# Fitting a minibinder to a streptococcal glyoxalase

A phenylalanine on a β-strand is the landmark of this site on our target, a glyoxalase from Streptococcus. The site combines a patch of strands with neighbouring loops, one rich in proline, and an 87-residue minibinder meets it mainly through strands of its own. All structures and outcomes here are predicted by computation, and none has been checked by experiment.

Target sequence: MMNNEFKIMLYVKDVDAEKAFWQQLGFIIENEQEVLGYPTFDMRVSEQSNCSFTVYSLSFIERYSPSIATNQPNLLFTSSDIETIYQKVKKITNQVSDLNPLPFKNFNFQSPSGHFYTIRES

Starting binder: GVSLLYKEKLKDGTILRVYRSDKGNYYFKFEAPKDELAIRLSDNGRIVIFYSINGNWSWFPPEQVKSPLVKARLKKAFKVLKEVKSR

Modelled complex:
């Protein structure tokens, strides 16, 4: 029997820039530390989320686990107030699409890592 | 807003609708009883794909498409886009 909680690992070139981005978006930042001299942190959407993300330095992954360094998930976040979160993202970065009306309200953006993320209306 | 530019019932009963936004984006919706595929083509050429089975949506970029059905719908979407743009 597995527990309800799980983690998704993200690999980014600039951990500090990534942290600042997600914190500004309202993610909870946790467990800031260094592993063998490389910065890492955890983050969650909320305290009640069963999913957390561990953000590793890409350099750390390339050195110690190079076979997984290109892994990246396609994440689809939801919001009950997508217009508000859209305006928040626009204040943080210019790497954001229009707020699209189809197939539901949604938009895409890039974090400082260059990875794309999507938020849709719930 | 978006404006409907094109509508076609395909051989398998799927309904294709094509829309254009005020921002110049094109949206393609393939609606069938079991699934729905939504494609956005932005004015900068970027494509985003949403796919649903029974309302369970996911998204992916076009380079991750492996399904023959989705590939065929993408090909159809670009063919229709050429026709719509040539007007």
């Amino acid at each position: 029997m597995m527990n309800n909680e799980f983690k998704i690992m993200l690999y980014v070139k600039d951990v500090d820039a990534e942290k600042a981005f997600w914190q500004q978006l309202g993610f909870i930042i946790e467990n800031e530390q260094e592993v063998l001299g490389y910065p890492t942190f955890d983050m969650r959407v909320s305290e009640q989320s069963n999913c957390s993300f561990t953000v590793y330095s890409l350099s750390f992954i390339e050195r110690y686990s190079p076979s997984i360094a290109t892994n990246q998930p396609n994440l689809l976040f939801t919001s009950s107030d997508i217009e508000t979160i859209y305006q928040k993202v626009k204040k943080i970065t210019n790497q954001v699409s229009d707020l699209n009306p189809l197939p539901f309200k949604n938009f895409n953006f890039q974090s400082p890592s260059g990875h794309f993320y999507t938020i849709r209306e719930s | 807003g978006v404006s409907l530019l094109y509508k076609e019932k395909l051989k398998d009963g799927t309904i294709l609708r094509v829309y254009r936004s005020d921002k110049g984006n094109y949206y393609f919706k393939f609606e069938a009883p079991k699934d729905e595929l939504a494609i956005r083509l932005s004015d900068n050429g970027r494509i985003v794909i949403f796919y649903s089975i029974n309302g369970n949506w996911s998204w992916f970029p076009p380079e991750q498409v492996k399904s023959p059905l989705v590939k065929a719908r993408l090909k159809k979407a670009f063919k229709v886009l050429k026709e719509v743009k040539s007007r």

That phenylalanine, target F116, lies against binder R46 and W59. The target loop from N100 to F104 is met by binder V2, Y19, Y27, A38, R40, F50 and W57, while target D98 and N74 hydrogen-bond to binder N25 and Q64, respectively. Each trial makes one replacement in the current lead, which is initially the starting binder.

## Trial 1: W59F

Binder W59, on strand 6, lies against target N74, L75, L76, F116, Y117 and T118, and hydrogen-bonds to the L75 backbone. With phenylalanine there, the modelled interaction gets much weaker. The variant has no reliable placement, perhaps because the smaller ring covers less surface and cannot donate a hydrogen bond.

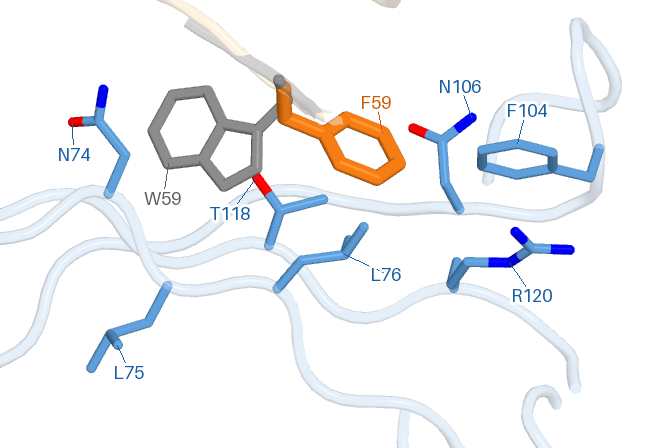
W59F overlaid on the lead's pose near target N74, L75, L76 and T118, with the old side chain gray, the new one orange and target residues blue. Each close-up shows one of several predicted models, with close polar atoms joined by dashes; only those that persist from model to model count as bonds in the text.

## Trial 2: Q64S

Serine replaces Q64, the binder loop residue that hydrogen-bonds to target N74. The variant comes out far behind in the prediction, and its position on the target is uncertain. Serine is polar too, but probably too short to reach the same partner.

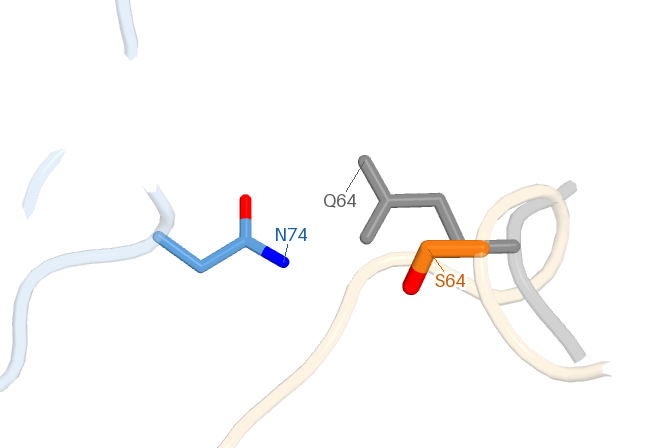
Q64S overlaid on the lead's pose, beside target N74.

## Trial 3: Y27R

On binder strand 3, Y27 rests along target N100, P101 and L102, with a hydrogen bond to N100. Arginine is far inferior by the score. No dependable arrangement emerges, suggesting that a flexible, charged chain cannot stand in for a flat ring against this loop.

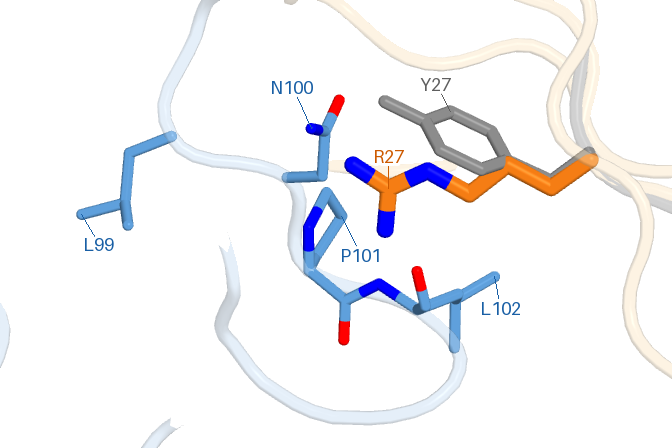
Y27R superimposed on the lead's pose, with target N100, P101 and L102.

## Trial 4: W59L

Leucine takes the place of the binder tryptophan that spans target N74 to L76 and F116 to T118. The modelled interaction weakens sharply, leaving no trustworthy pose. As with phenylalanine, hydrophobic character alone appears insufficient.

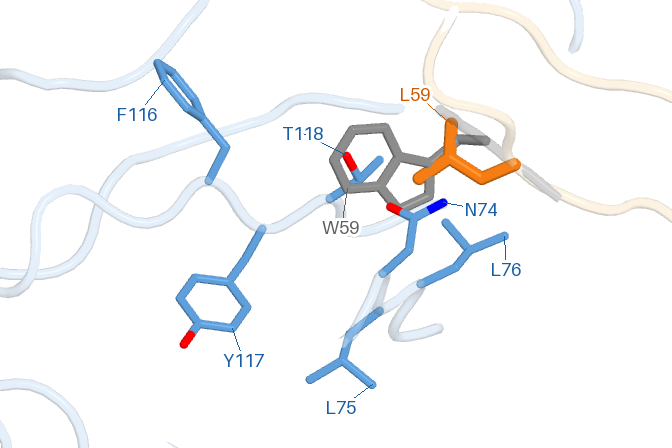
W59L with target N74, L75, L76, F116, Y117 and T118.

## Trial 5: K23Y

K23 sits in a binder loop and only grazes target D98. The tyrosine variant falls far behind in the prediction and cannot be placed with confidence. So slight a contact hardly explains this, though losing a positive charge near the aspartate may matter.

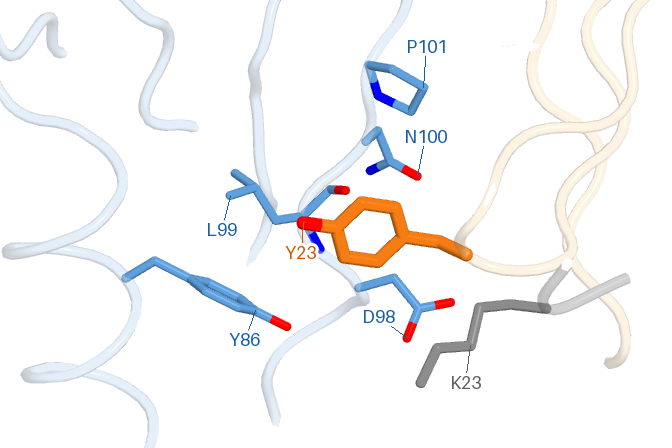
K23Y overlaid on the lead's pose, near target D98, L99 and N100.

## Trial 6: W57K

Binder W57, on strand 6, covers target P103 and F104. Replacing it with lysine makes the modelled interaction much weaker, and the docking becomes uncertain. Those nonpolar target rings probably suit a broad aromatic face better than a narrow chain ending in a charge.

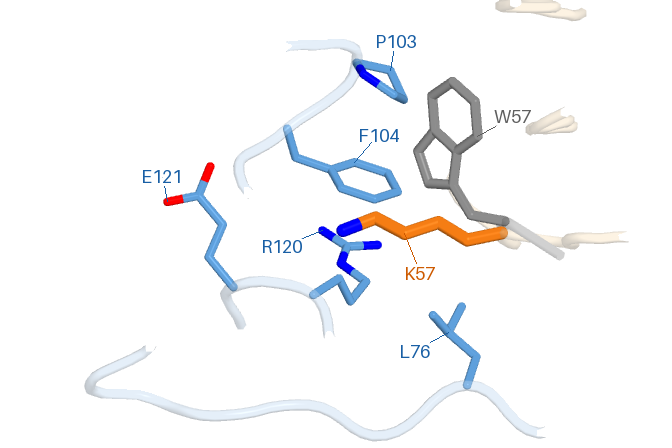
W57K superimposed on the lead's pose, with target P103 and F104.

## Trial 7: W59Q

This replacement puts glutamine at binder W59, whose indole touches the target's L76 and F116 region and bonds to the L75 backbone. By the score it is greatly inferior, again without a settled pose. Glutamine can donate a hydrogen bond, so the three replacements together suggest that the position needs the indole's size and shape, perhaps along with its donor.

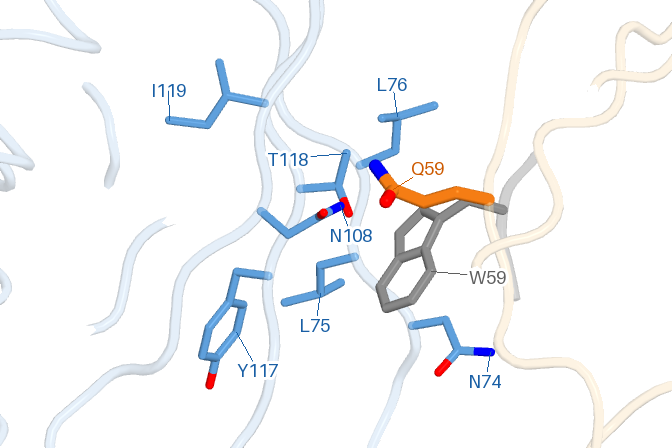
W59Q overlaid on the lead's pose, among target N74, L75, L76 and T118.

## Trial 8: V2A

V2, on binder strand 1, leans against target P101. Trimmed to alanine, the design comes out far behind in the prediction. Its placement is unreliable; the lost methyl groups may help seat the proline or support the binder's own sheet.

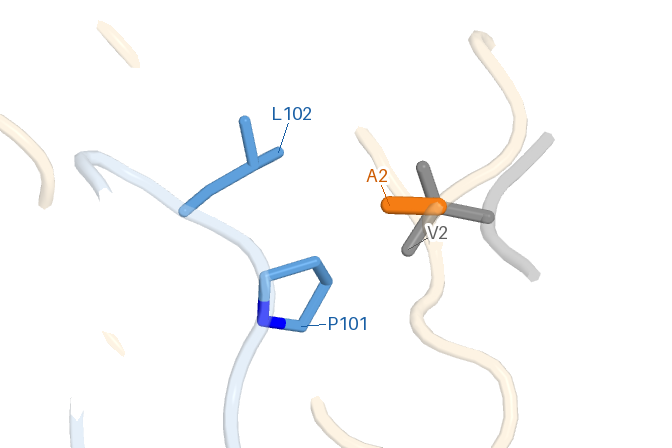
V2A laid onto the lead's pose, beside target P101 and L102.

## Trial 9: K29E

Glutamate reverses the charge of binder K29, a strand 3 residue that just brushes target L102. The modelled interaction gets far weaker, with no convincing pose. The original contact does not account for this, although added negative charge could disturb the electrostatics of the binding face.

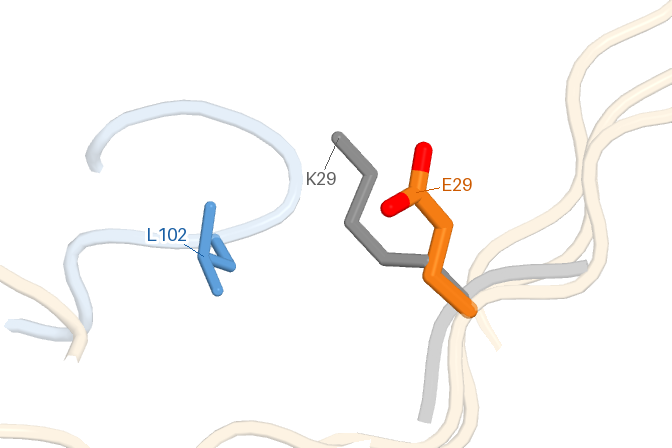
K29E overlaid on the lead's pose, next to target L102.

## Trial 10: R46V

Binder R46, on strand 5, lies against target F116. Valine comes out about level in the prediction, and the current lead stays. The shorter side chain makes no persistent target contact, so the arginine's contribution seems modest.

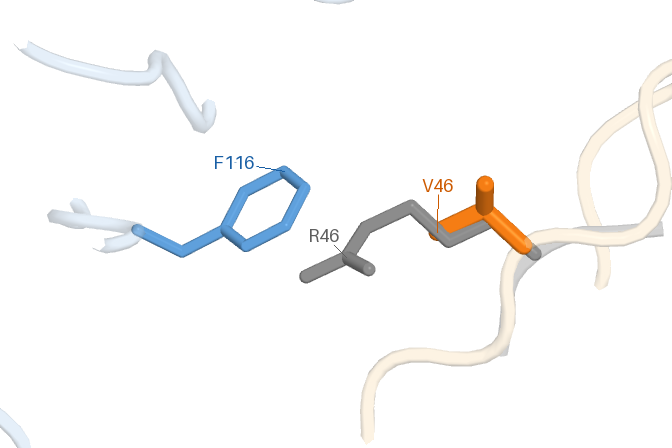
R46V beside target F116.

## Trial 11: Y19A

Alanine removes the ring of Y19, which reaches from binder strand 2 to target L102. The result is far inferior by the score and has no well-defined position on the target. A methyl group probably leaves the leucine poorly covered.

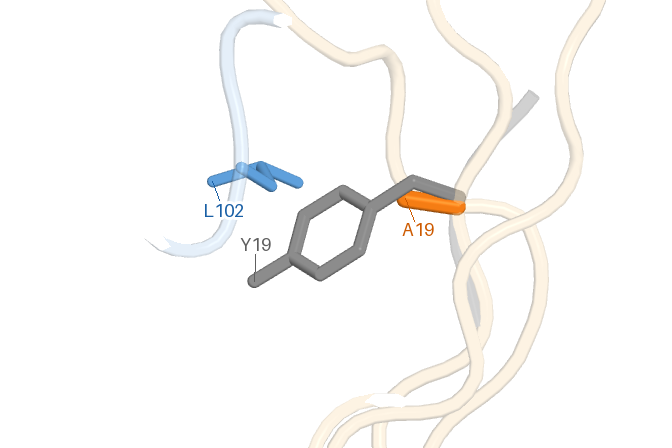
Y19A superimposed on the lead's pose, with target L102.

## Trial 12: R46T

Threonine now replaces the binder arginine that rests on target F116. The modelled interaction is essentially unchanged, and R46 is retained. Like valine, threonine has no lasting contact with the target, which supports reading this position as tolerant.

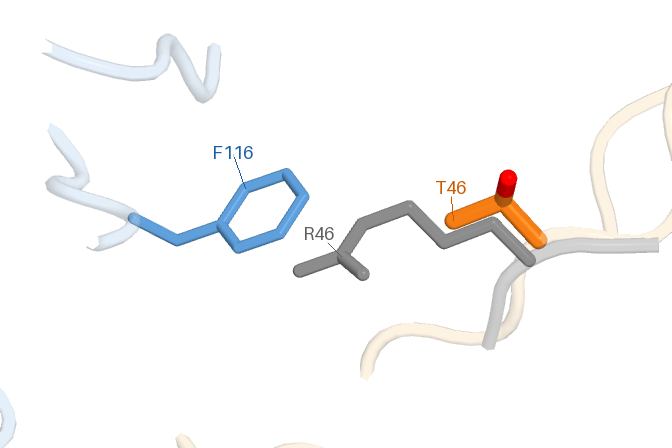
R46T beside target F116.

## Trial 13: F50Q

F50, on binder strand 5, touches both the target loop, at P103 and F104, and the target strands, at N106 and T118. Glutamine leaves the design far behind in the prediction. No reliable complex emerges, plausibly because a polar amide is a poor filler for the space between loop and strands.

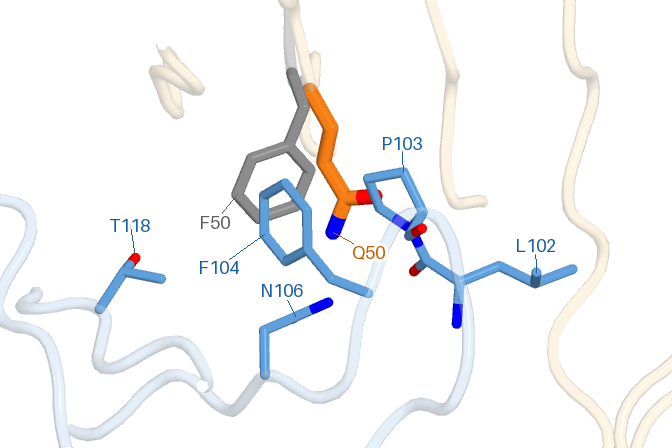
F50Q overlaid on the lead's pose, with target P103, F104, N106 and T118.

## Trial 14: D43R

Binder D43 is a loop residue with no consistent target contact. With arginine, the modelled interaction gets much stronger, and this variant becomes the current lead. R43 forms a salt bridge with target D98, and elsewhere binder V48 settles against target N108. The likely reason is that a long, positive side chain reaches an acid that the aspartate could only repel.

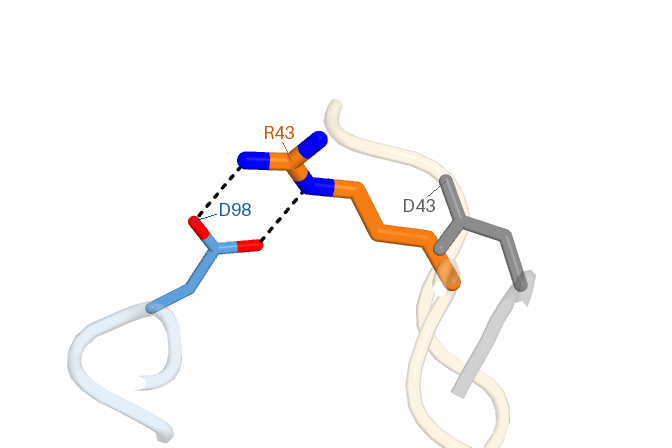
D43R with target D98.

## Trial 15: A38L

In the current lead, now carrying R43, A38 on strand 4 sits against target P103. Leucine there is far inferior by the score and is not kept. It touches target L102 instead, and the binder shifts its position. The close fit at the proline apparently leaves little room for extra bulk.

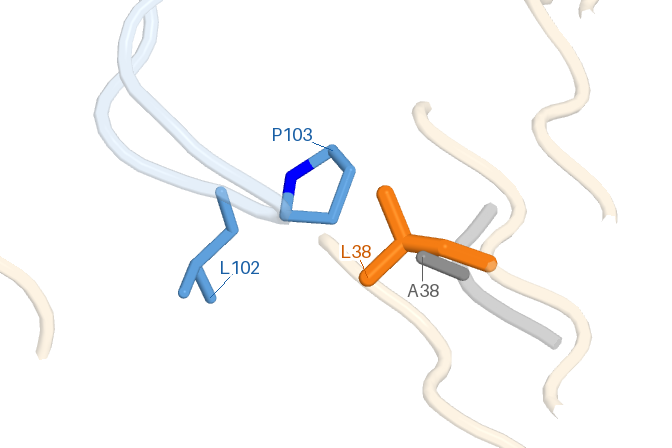
A38L with target L102 and P103.

## Trial 16: Y19F

This replacement removes only the hydroxyl from binder Y19, which contacts target L102. The prediction puts the two designs roughly even, so tyrosine stays. Phenylalanine keeps the L102 contact; set beside the alanine result, this suggests that the ring does the work.

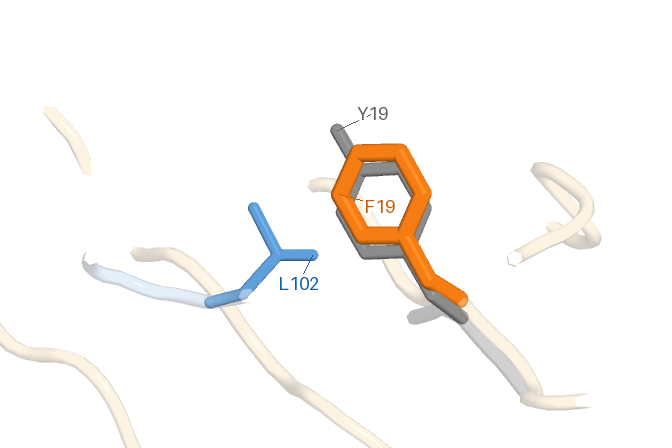
Y19F next to target L102.

## Trial 17: V48F

Binder V48, on strand 5, touches target N108 in the current lead. Phenylalanine comes out ahead in the prediction and is carried forward with R43. The ring keeps N108 and also reaches target F116. Binder R40 trades a hydrogen bond with target N106 for one with N100, and binder W59 gains one to target T118. Better coverage of F116 is a likely cause, though these rearrangements may contribute.

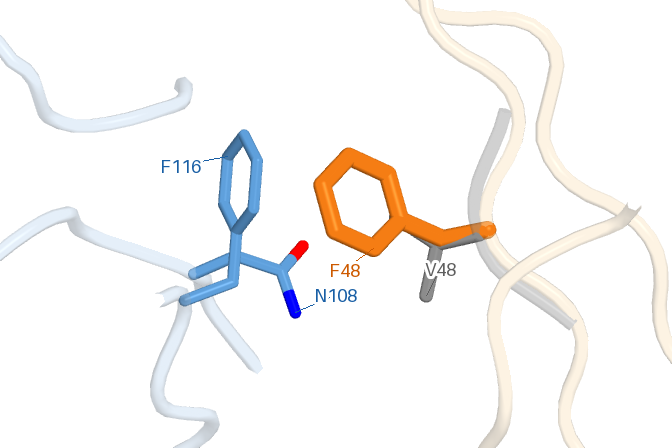
V48F with target N108 and F116.

## Trial 18: P61L

P61, in a binder loop, makes only glancing contact with target N74. The leucine variant is superior by the score and becomes the current lead. L61 rests on target F116, while binder W59 regains contact with target Y117 and binder R40 switches its bond from target N100 back to N106. Added nonpolar contact around F116 probably helps, and removing proline may also let the loop adjust.

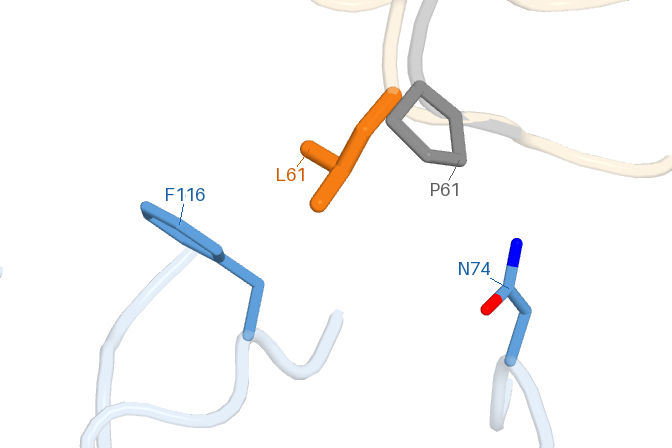
P61L with target N74 and F116.

## What this target wants from a binder

The best design overall is D43R+V48F+P61L, which comes out far ahead of the start and has a confidently predicted interface.

Final binder: GVSLLYKEKLKDGTILRVYRSDKGNYYFKFEAPKDELAIRLSRNGRIFIFYSINGNWSWFLPEQVKSPLVKARLKKAFKVLKEVKSR

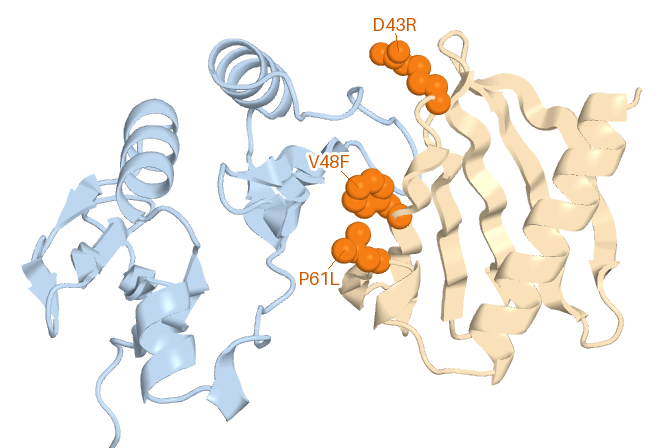
The final complex, with the target pale blue, the binder pale orange and the side chains of D43R+V48F+P61L as orange spheres.

The predictions favor an aromatic binding face. Binder W59 spans target N74 to L76 and F116 to T118, and phenylalanine, leucine and glutamine all fall far short there. Along target P101 to F104, the preference is for rings at binder positions 19, 27, 50 and 57, with valine at 2 and a small residue at 38. Either tyrosine or phenylalanine serves at 19.

Around target F116, the predictions favor sizeable nonpolar side chains, F48 and L61, while binder position 46 accepts arginine, valine or threonine. Near target D98 they favor positive charge: binder R43 and K23 both form salt bridges with it in the final model. Binder Q64 appears to need its reach to target N74. Binder N25 and R40 also supply hydrogen bonds, but neither is varied here.

The changes to avoid, by these predictions, are stripping away the aromatic rings, shortening V2 or Q64, crowding position 38, and replacements such as K23Y or K29E, which remove lysines whose starting contacts look negligible.